Side-chain preferences of a minibinder against bacterial FAD synthase

Target, bacterial FAD synthase (possibly a single domain of it): MMNNMKTVLLFGTFDFLHSGHIFTFEEAKKLGDVLVVSVARDIAIETIKGKKPLHSEEERLALVNHINIVEDAFLGDEKLGVYSFFEKFFPDIIALGYDQDALKEDVETFIVEHKYMTKCVTLPAYKNGETTSSKIKESLAL

Starting minibinder, 66 residues: PSLKQRLHEKAKVQAPQYIAEAAEQLGEVIKARREGASKETVEYLERQLERINETVAILEKEIAEN

Folding the sequences together gives this model.
């Protein structure tokens, strides 16, 4: 058994699951031995984007929990910038999507301020970002 | 093994790393006081030490509970 297993925490909304999300889970899993997922709360998404996700946070969490390479998933904080999971465990890596630079910078600042040893990694884009929940929802409006 | 058990074993690896970091941070506090650093600087370094100690407490609790 590996005594220094690597834990990866992946942040995301995961609304309307599609192949881009599966790619994201696979890339995050490659970074370590255990993949745990933080699913964004409805209210946090509304604060950032000004509208609700297509699926509720409970529905999005349930779907993520059915992905076999995801060891566990949980709902994130309602308030941005809290990162309360650090009250329970200390991931080796936080993985973020290619389009989450602002979130990455914010959590990196939090890590430095709290002297955590966690490192942040930006994941590659799937098909140059052409397959996203927003783009899929937009194309279906036609 | 369950995620709970795997995190329990991980805590045994992580705790010594953070204990070492706490010792380094305590040294920084002592150095800053000895050198006459501002109250604000010393308070900042002390807050950082407190954060590390909170992390150690969480890890030690996890080790002890399982």
């Amino acid at each position: 058994m590996m005594n220094n297993m690597k834990t990866v925490l992946l942040f995301g909304t995961f609304d309307f699951l599609h192949s881009g999300h599966i790619f994201t889970f696979e890339e995050a899993k490659k970074l370590g031995d255990v993949l745990v997922v933080s699913v964004a709360r409805d209210i946090a998404i509304e604060t950032i984007k000004g509208k609700k996700p297509l699926h509720s946070e409970e529905e999005r969490l349930a779907l993520v929990n059915h992905i076999n390479i995801v060891e566990d998933a949980f709902l994130g904080d309602e308030k941005l910038g809290v990162y309360s999971f650090f009250e329970k465990f200390f991931p080796d890596i936080i993985a973020l999507g290619y389009d989450q630079d602002a979130l990455k910078e914010d959590v990196e600042t939090f890590i430095v301020e709290h002297k955590y040893m966690t490192k942040c990694v930006t994941l590659p884009a799937y098909k140059n970002g052409e397959t996203t929940s927003s783009k899929i929802k937009e194309s279906l409006a036609l | 093994p369950s995620l709970k058990q795997r995190l329990h074993e991980k805590a045994k690896v992580q705790a010594p790393q953070y204990i070492a970091e706490a010792a380094e941070q305590l040294g920084e506090v002592i150095k800053a006081r000895r050198e006459g650093a501002s109250k604000e600087t010393v308070e900042y370094l002390e807050r950082q030490l407190e954060r590390i100690n909170e992390t150690v407490a969480i890890l030690e609790k996890e080790i002890a509970e399982n």

The binder laid two helices across a site made largely of loops. Helix 1 reached from the target's N-terminal segment, E71 and D72 past D92 to K115, Y116 and M117, while helix 2 covered target E87, F90, H114 and K115. All structures and binding outcomes described here were computed, and none was measured.

1. The first variant was R6I+T55S. In helix 1, R6 had rested on target M5 and formed a salt bridge with E71; in helix 2, T55 had touched target F90. Predicted binding improved, and both mutations were kept. I6 lay against target M2, M5 and V34, while S55 stayed on F90. A branched hydrocarbon probably suited this nonpolar patch better than arginine, although neither mutation was tested alone.

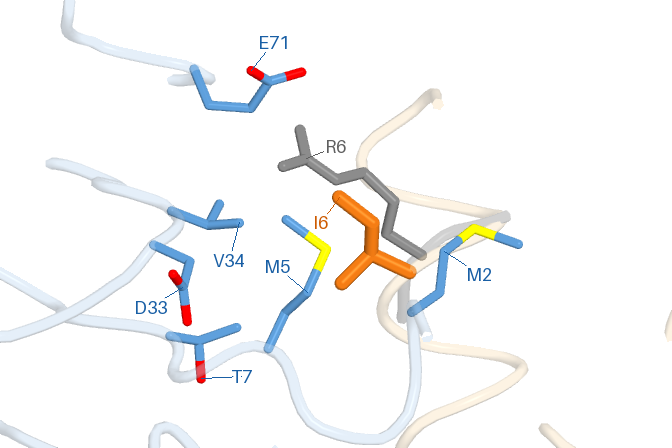
R6I near target M2, M5, V34 and E71, with the old side chain in gray, the new one in orange and target residues in blue. These views use one predicted model apiece and draw its polar contacts as dashes; the description keeps to bonds found in a majority of the models.

2. R51P+I52F changed neighbors in helix 2. R51 had made a hydrogen bond and a salt bridge to target E113 and touched H114, and I52 had leaned on target K115. The variant ranked far lower than the best design so far and could not be placed reliably on the target. Proline lacks a backbone amide hydrogen and may have disrupted the helix, though the bulkier phenylalanine could also have been responsible.

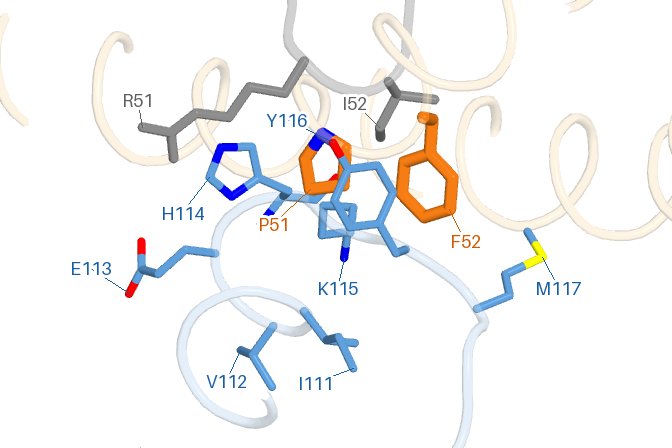
R51P+I52F laid onto the earlier design's pose, beside target E113, H114 and K115.

3. Y18A removed a helix 1 ring that had contacted target Y116 and M117 and hydrogen-bonded to the M117 backbone. This was expected to hurt binding severely. No dependable binding arrangement emerged, suggesting that the tyrosine anchored the binder by combining a broad surface with a polar bond.

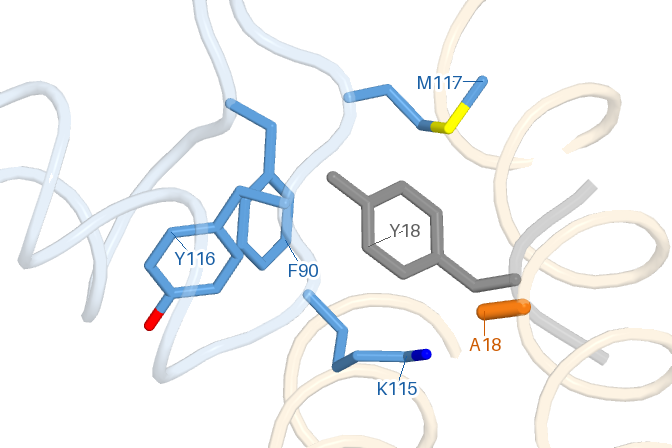
Y18A beside target F90, Y116 and M117.

4. In L3Y+I52E, the helix 1 leucine had touched target V36, E71 and D72, and the isoleucine target K115. Predicted binding was reduced. Y3 nevertheless added target V34 and E52 gained a salt bridge with K115, while binder I6 and E9 lost target M2. The contacts did not clearly explain the decline.

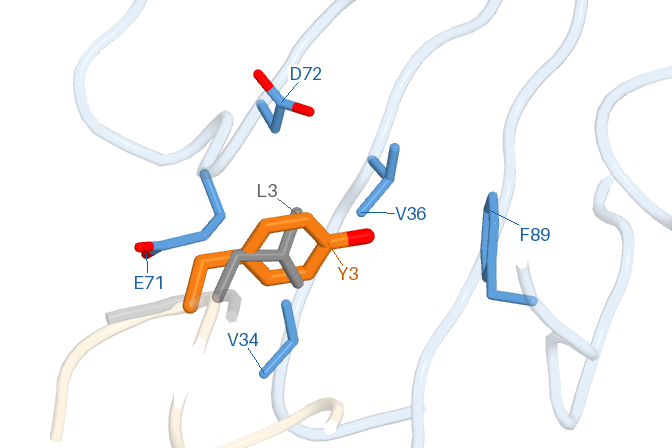
L3Y among target V34, V36, E71 and D72.

5. R51Y replaced the arginine that had bonded to target E113 and touched H114. The variant was predicted to bind far more tightly and became the best design so far. Y51 lay against both residues, and binder Q48 gained a hydrogen bond to the backbone of target V112. This end of a target helix apparently favored a flat ring over a flexible, charged chain, perhaps because exposed salt bridges compete with water.

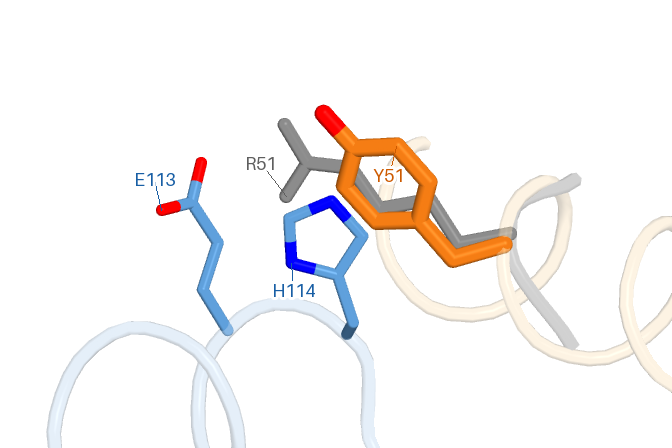
R51Y against target E113 and H114.

6. L3G+L59I altered one leucine on target V36, E71 and D72 and another, in helix 2, on target F90. Predicted binding fell sharply, and the model found no convincing complex. Glycine removes the side chain and tends to loosen helices, while isoleucine branches closer to the backbone than leucine; either could have spoiled the fit.

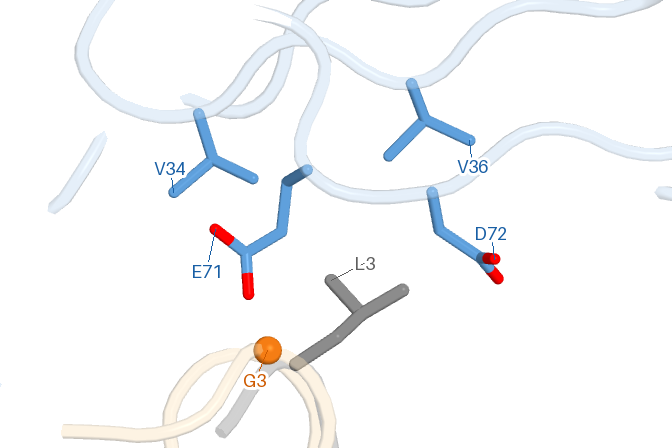
L3G near target V36, E71 and D72.

7. Q48G removed a helix 2 side chain that had hydrogen-bonded to the backbone of target V112 and touched K115. The variant ranked lower. G48 only grazed K115, and binder E21 lost its contact with that lysine. The missing hydrogen bond and a more flexible helix were plausible causes.

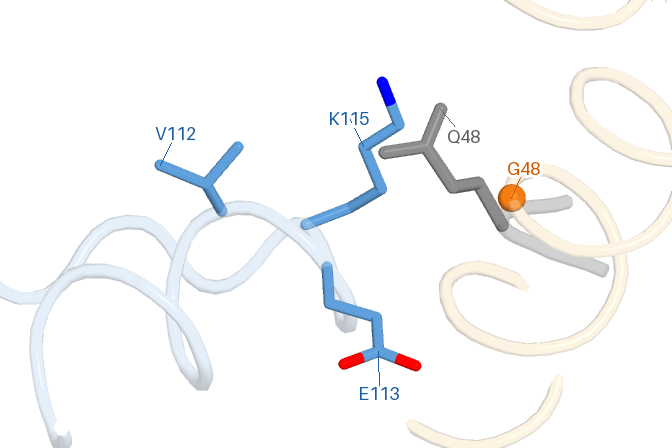
Q48G beside target V112, E113 and K115.

8. Y18W+L59Q exchanged the tyrosine then touching target F90, Y116 and M117, along with the leucine on F90. Much weaker binding was predicted, with no trustworthy placement. Tryptophan may have been unable to reproduce the tyrosine's bond to the M117 backbone, or glutamine may have been too polar for F90.

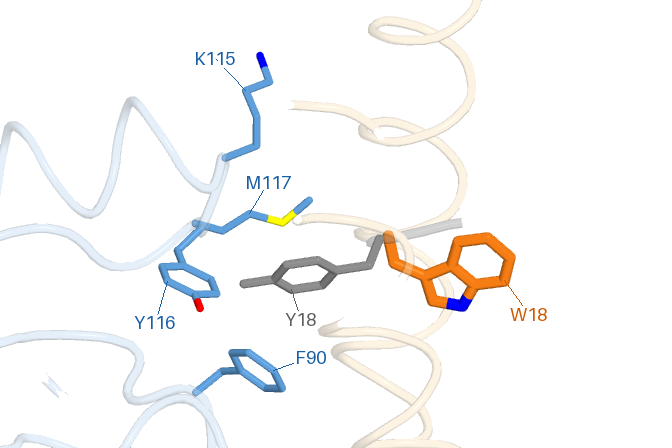
Y18W superimposed on the earlier design's pose, near target F90, Y116 and M117.

9. Before L7Q+Q48R, L7 in helix 1 had contacted target F89, and Q48 had engaged target V112 and K115. The pair was expected to hurt greatly. Q7 still reached F89 and R48 kept the V112 backbone bond, but the arginine brought its positive charge close to K115. Repulsion there, or a polar amide against the F89 ring, probably outweighed the preserved contacts.

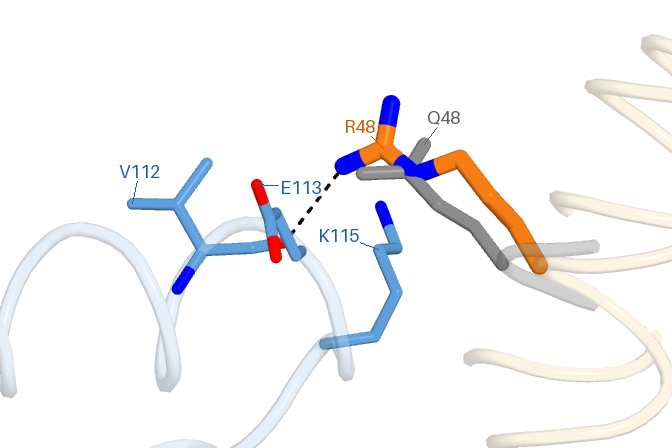
Q48R near target V112, E113 and K115.

10. S2E+E9K changed two peripheral residues: S2, in the binder's opening loop, had brushed target E71, and E9, in helix 1, had skimmed target M2 and N3. The variant ranked far lower, and its position on the target was uncertain. Such light contacts explained little, although E2 might have been repelled by the acidic E71.

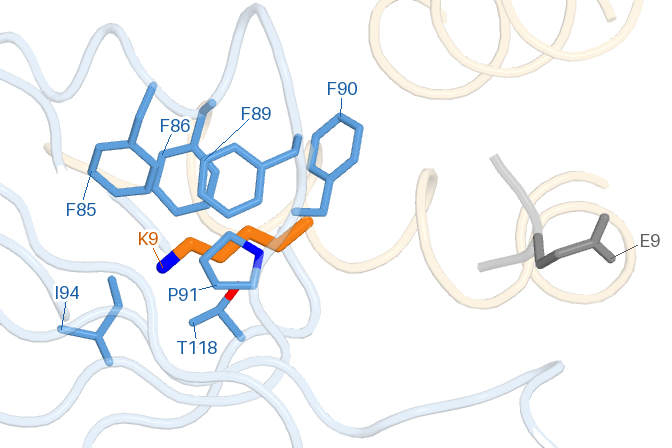
E9K laid onto the earlier design's pose, with target F85, F86, F89 and F90 drawn.

11. I52F, now alone, enlarged the residue resting on target K115. Predicted binding was greatly reduced. F52 still touched K115, but binder E21 lost its contacts with target K115 and M117. The ring may have crowded the lysine and disturbed the surrounding fit.

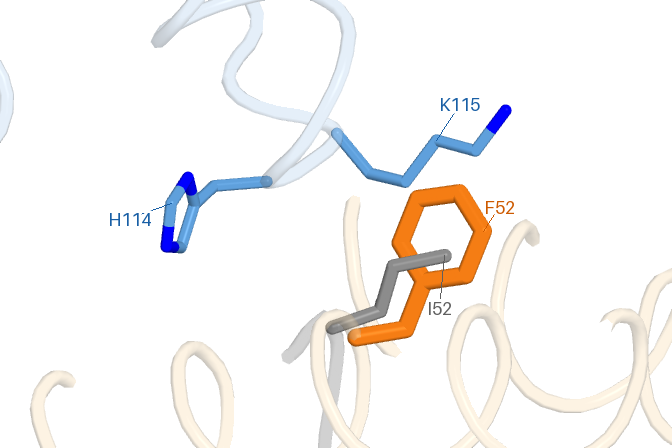
I52F beside target H114 and K115.

12. I6R+V13K put charges in helix 1 where I6 had touched target M5 and V34, and V13 target N4. The variant was predicted to bind much more weakly. R6 regained its salt bridge with target E71 but left V34, K13 met target N3, and binder L3 and L7 lost target V36 and F89, respectively. As in variant 1, this suggested a nonpolar preference at position 6, though K13 may have contributed.

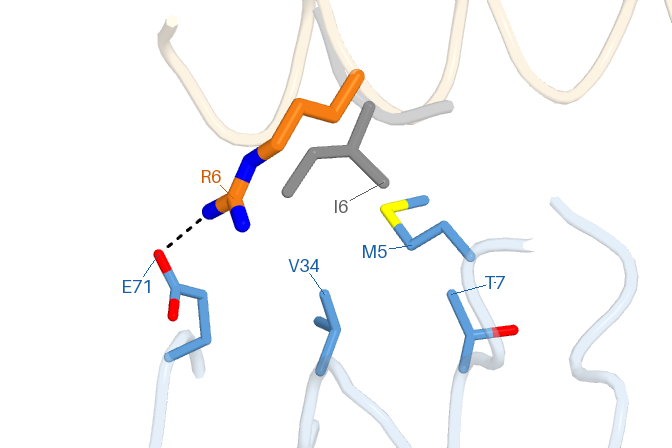
I6R among target M5, V34 and E71.

13. L59R introduced a charge in place of the leucine on target F90. It ranked far below the best design so far and yielded no reliable complex. The phenyl ring probably needed a nonpolar partner at this position.

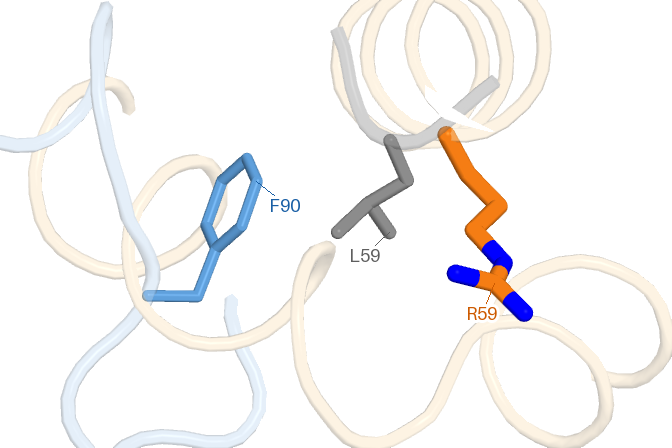
L59R overlaid on the earlier design's pose, next to target F90.

14. K10I replaced a helix 1 lysine that had hydrogen-bonded to target N4 and the M5 backbone, touched T7 and formed a salt bridge with D92. A large loss of binding was predicted, and the binder's placement became doubtful. An isoleucine side chain can make none of those polar bonds, which likely accounted for the loss.

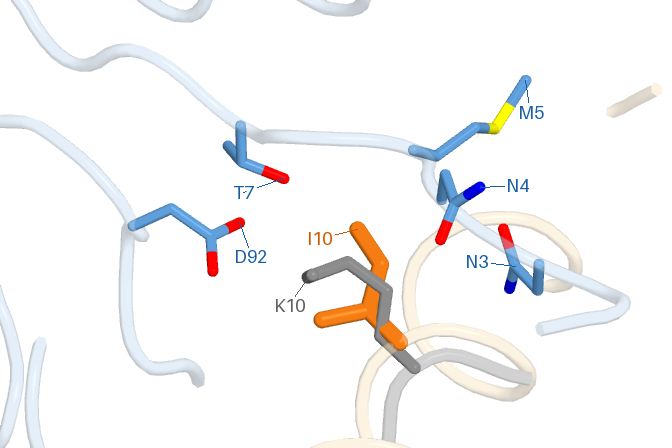
K10I near target N4, M5, T7 and D92.

15. K10Y+Y51N changed the same lysine together with the tyrosine on target E113 and H114. Predicted binding dropped steeply, leaving no credible arrangement to inspect. Loss of the charge facing target D92, loss of the ring at binder position 51, or both could have been the cause.

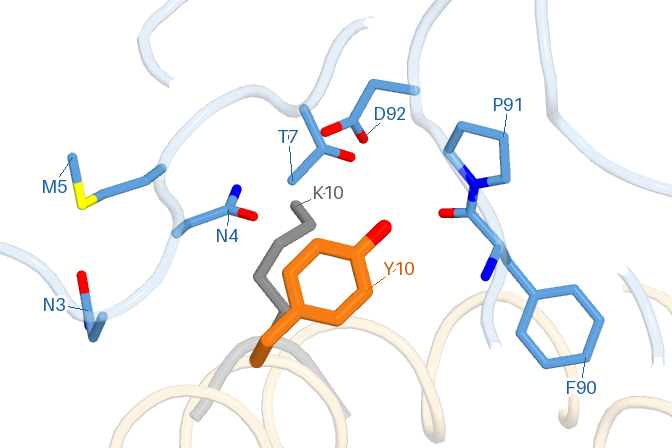
K10Y laid onto the earlier design's pose, near target N4, M5, T7 and D92.

16. In Q25E+S55F, the helix 1 glutamine had made only glancing contact with target K115, and the serine had sat against target F90. The variant ranked much lower, without a well-defined binding position. Serine and threonine had both fitted at position 55, so phenylalanine may have been too large, but its effect was not separated from that of Q25E.

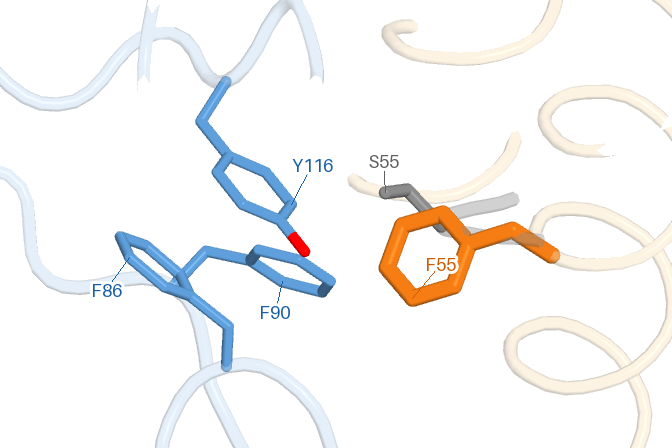
S55F superimposed on the earlier design's pose, among target F86, F90 and Y116.

17. I19K+E21L altered helix 1, where I19 had made no lasting target contact and E21 had touched target K115 and M117, forming a salt bridge with the lysine. The pair was expected to help and was carried forward. L21 kept both neighbors without the salt bridge, and K19 stayed off the interface. Leucine plausibly suited the methionine and the hydrocarbon stem of K115, although an indirect benefit from K19 could not be excluded.

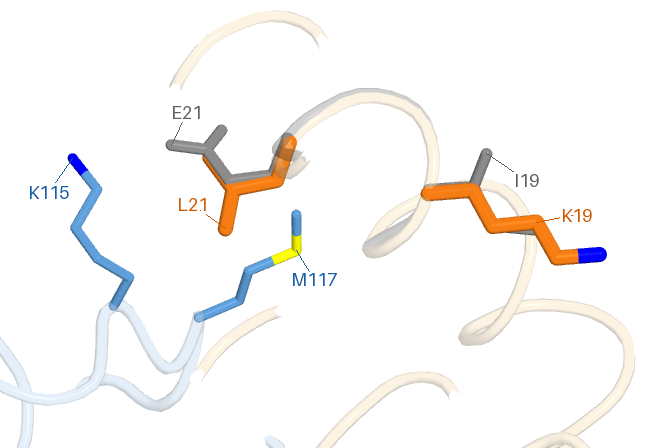
E21L and I19K, shown with target K115 and M117.

18. K10H+I58K replaced the lysine engaging target M5, T7 and D92 and a helix 2 isoleucine lying on target E87 and F90. Weaker binding was predicted. H10 hydrogen-bonded to target D92 and the N3 backbone, K58 formed a salt bridge with E87 while still touching F90, and binder L21 lost target M117. The new polar bonds may not have repaid the loss of the D92 salt bridge or of a fully nonpolar partner for F90.

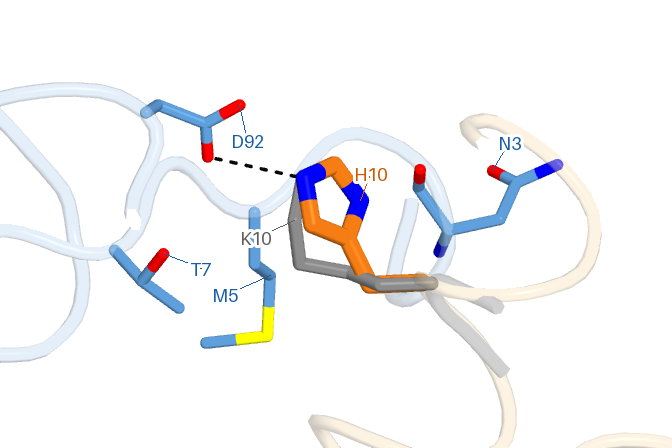
K10H beside target N3, M5, T7 and D92.

The best design overall was variant 17, which carried R6I+I19K+E21L+R51Y+T55S. It ranked far higher than the start, and its interface was predicted with confidence.

Final sequence: PSLKQILHEKAKVQAPQYKALAAEQLGEVIKARREGASKETVEYLERQLEYINESVAILEKEIAEN

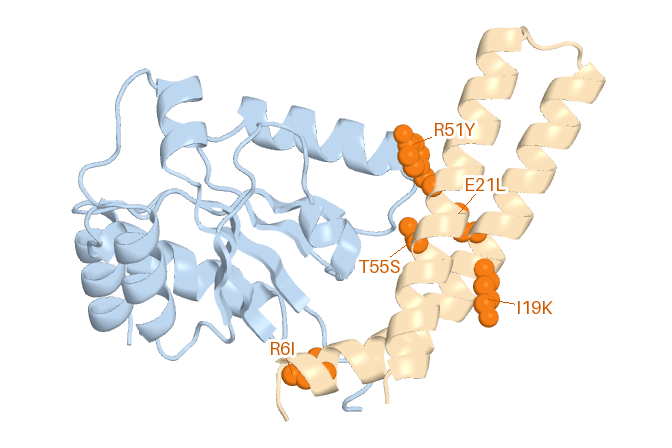
The final complex, with the target in pale blue, the binder in pale orange and the side chains that differ from the start as orange spheres.

In helix 1, the predictions favored two anchors: K10, paired with target D92 and the M5 backbone, and Y18, set against target F90, Y116 and M117. Around them they favored aliphatic side chains, with L3 on target V36, I6 on M5 and V34, L7 on F89, and L21 on K115 and M117, although these four positions were only changed in pairs. In helix 2 they favored a neutral hydrogen-bonding Q48 at the backbone of target V112, an aromatic Y51 over E113 and H114, an aliphatic I52 beside K115 and a nonpolar L59 on F90. Less directly, they supported a small residue at binder position 55 and a nonpolar one at 58.

The predictions argued against stripping either anchor of its bonding group, introducing glycine or proline at helical contacts, bringing bulk or positive charge up to target K115, and facing target F89 or F90 with charged or amide groups in place of aliphatic ones. Added salt bridges were a poor guide to rank, and well-fitted nonpolar contact generally fared better, except opposite target D92, where lysine remained the preferred residue.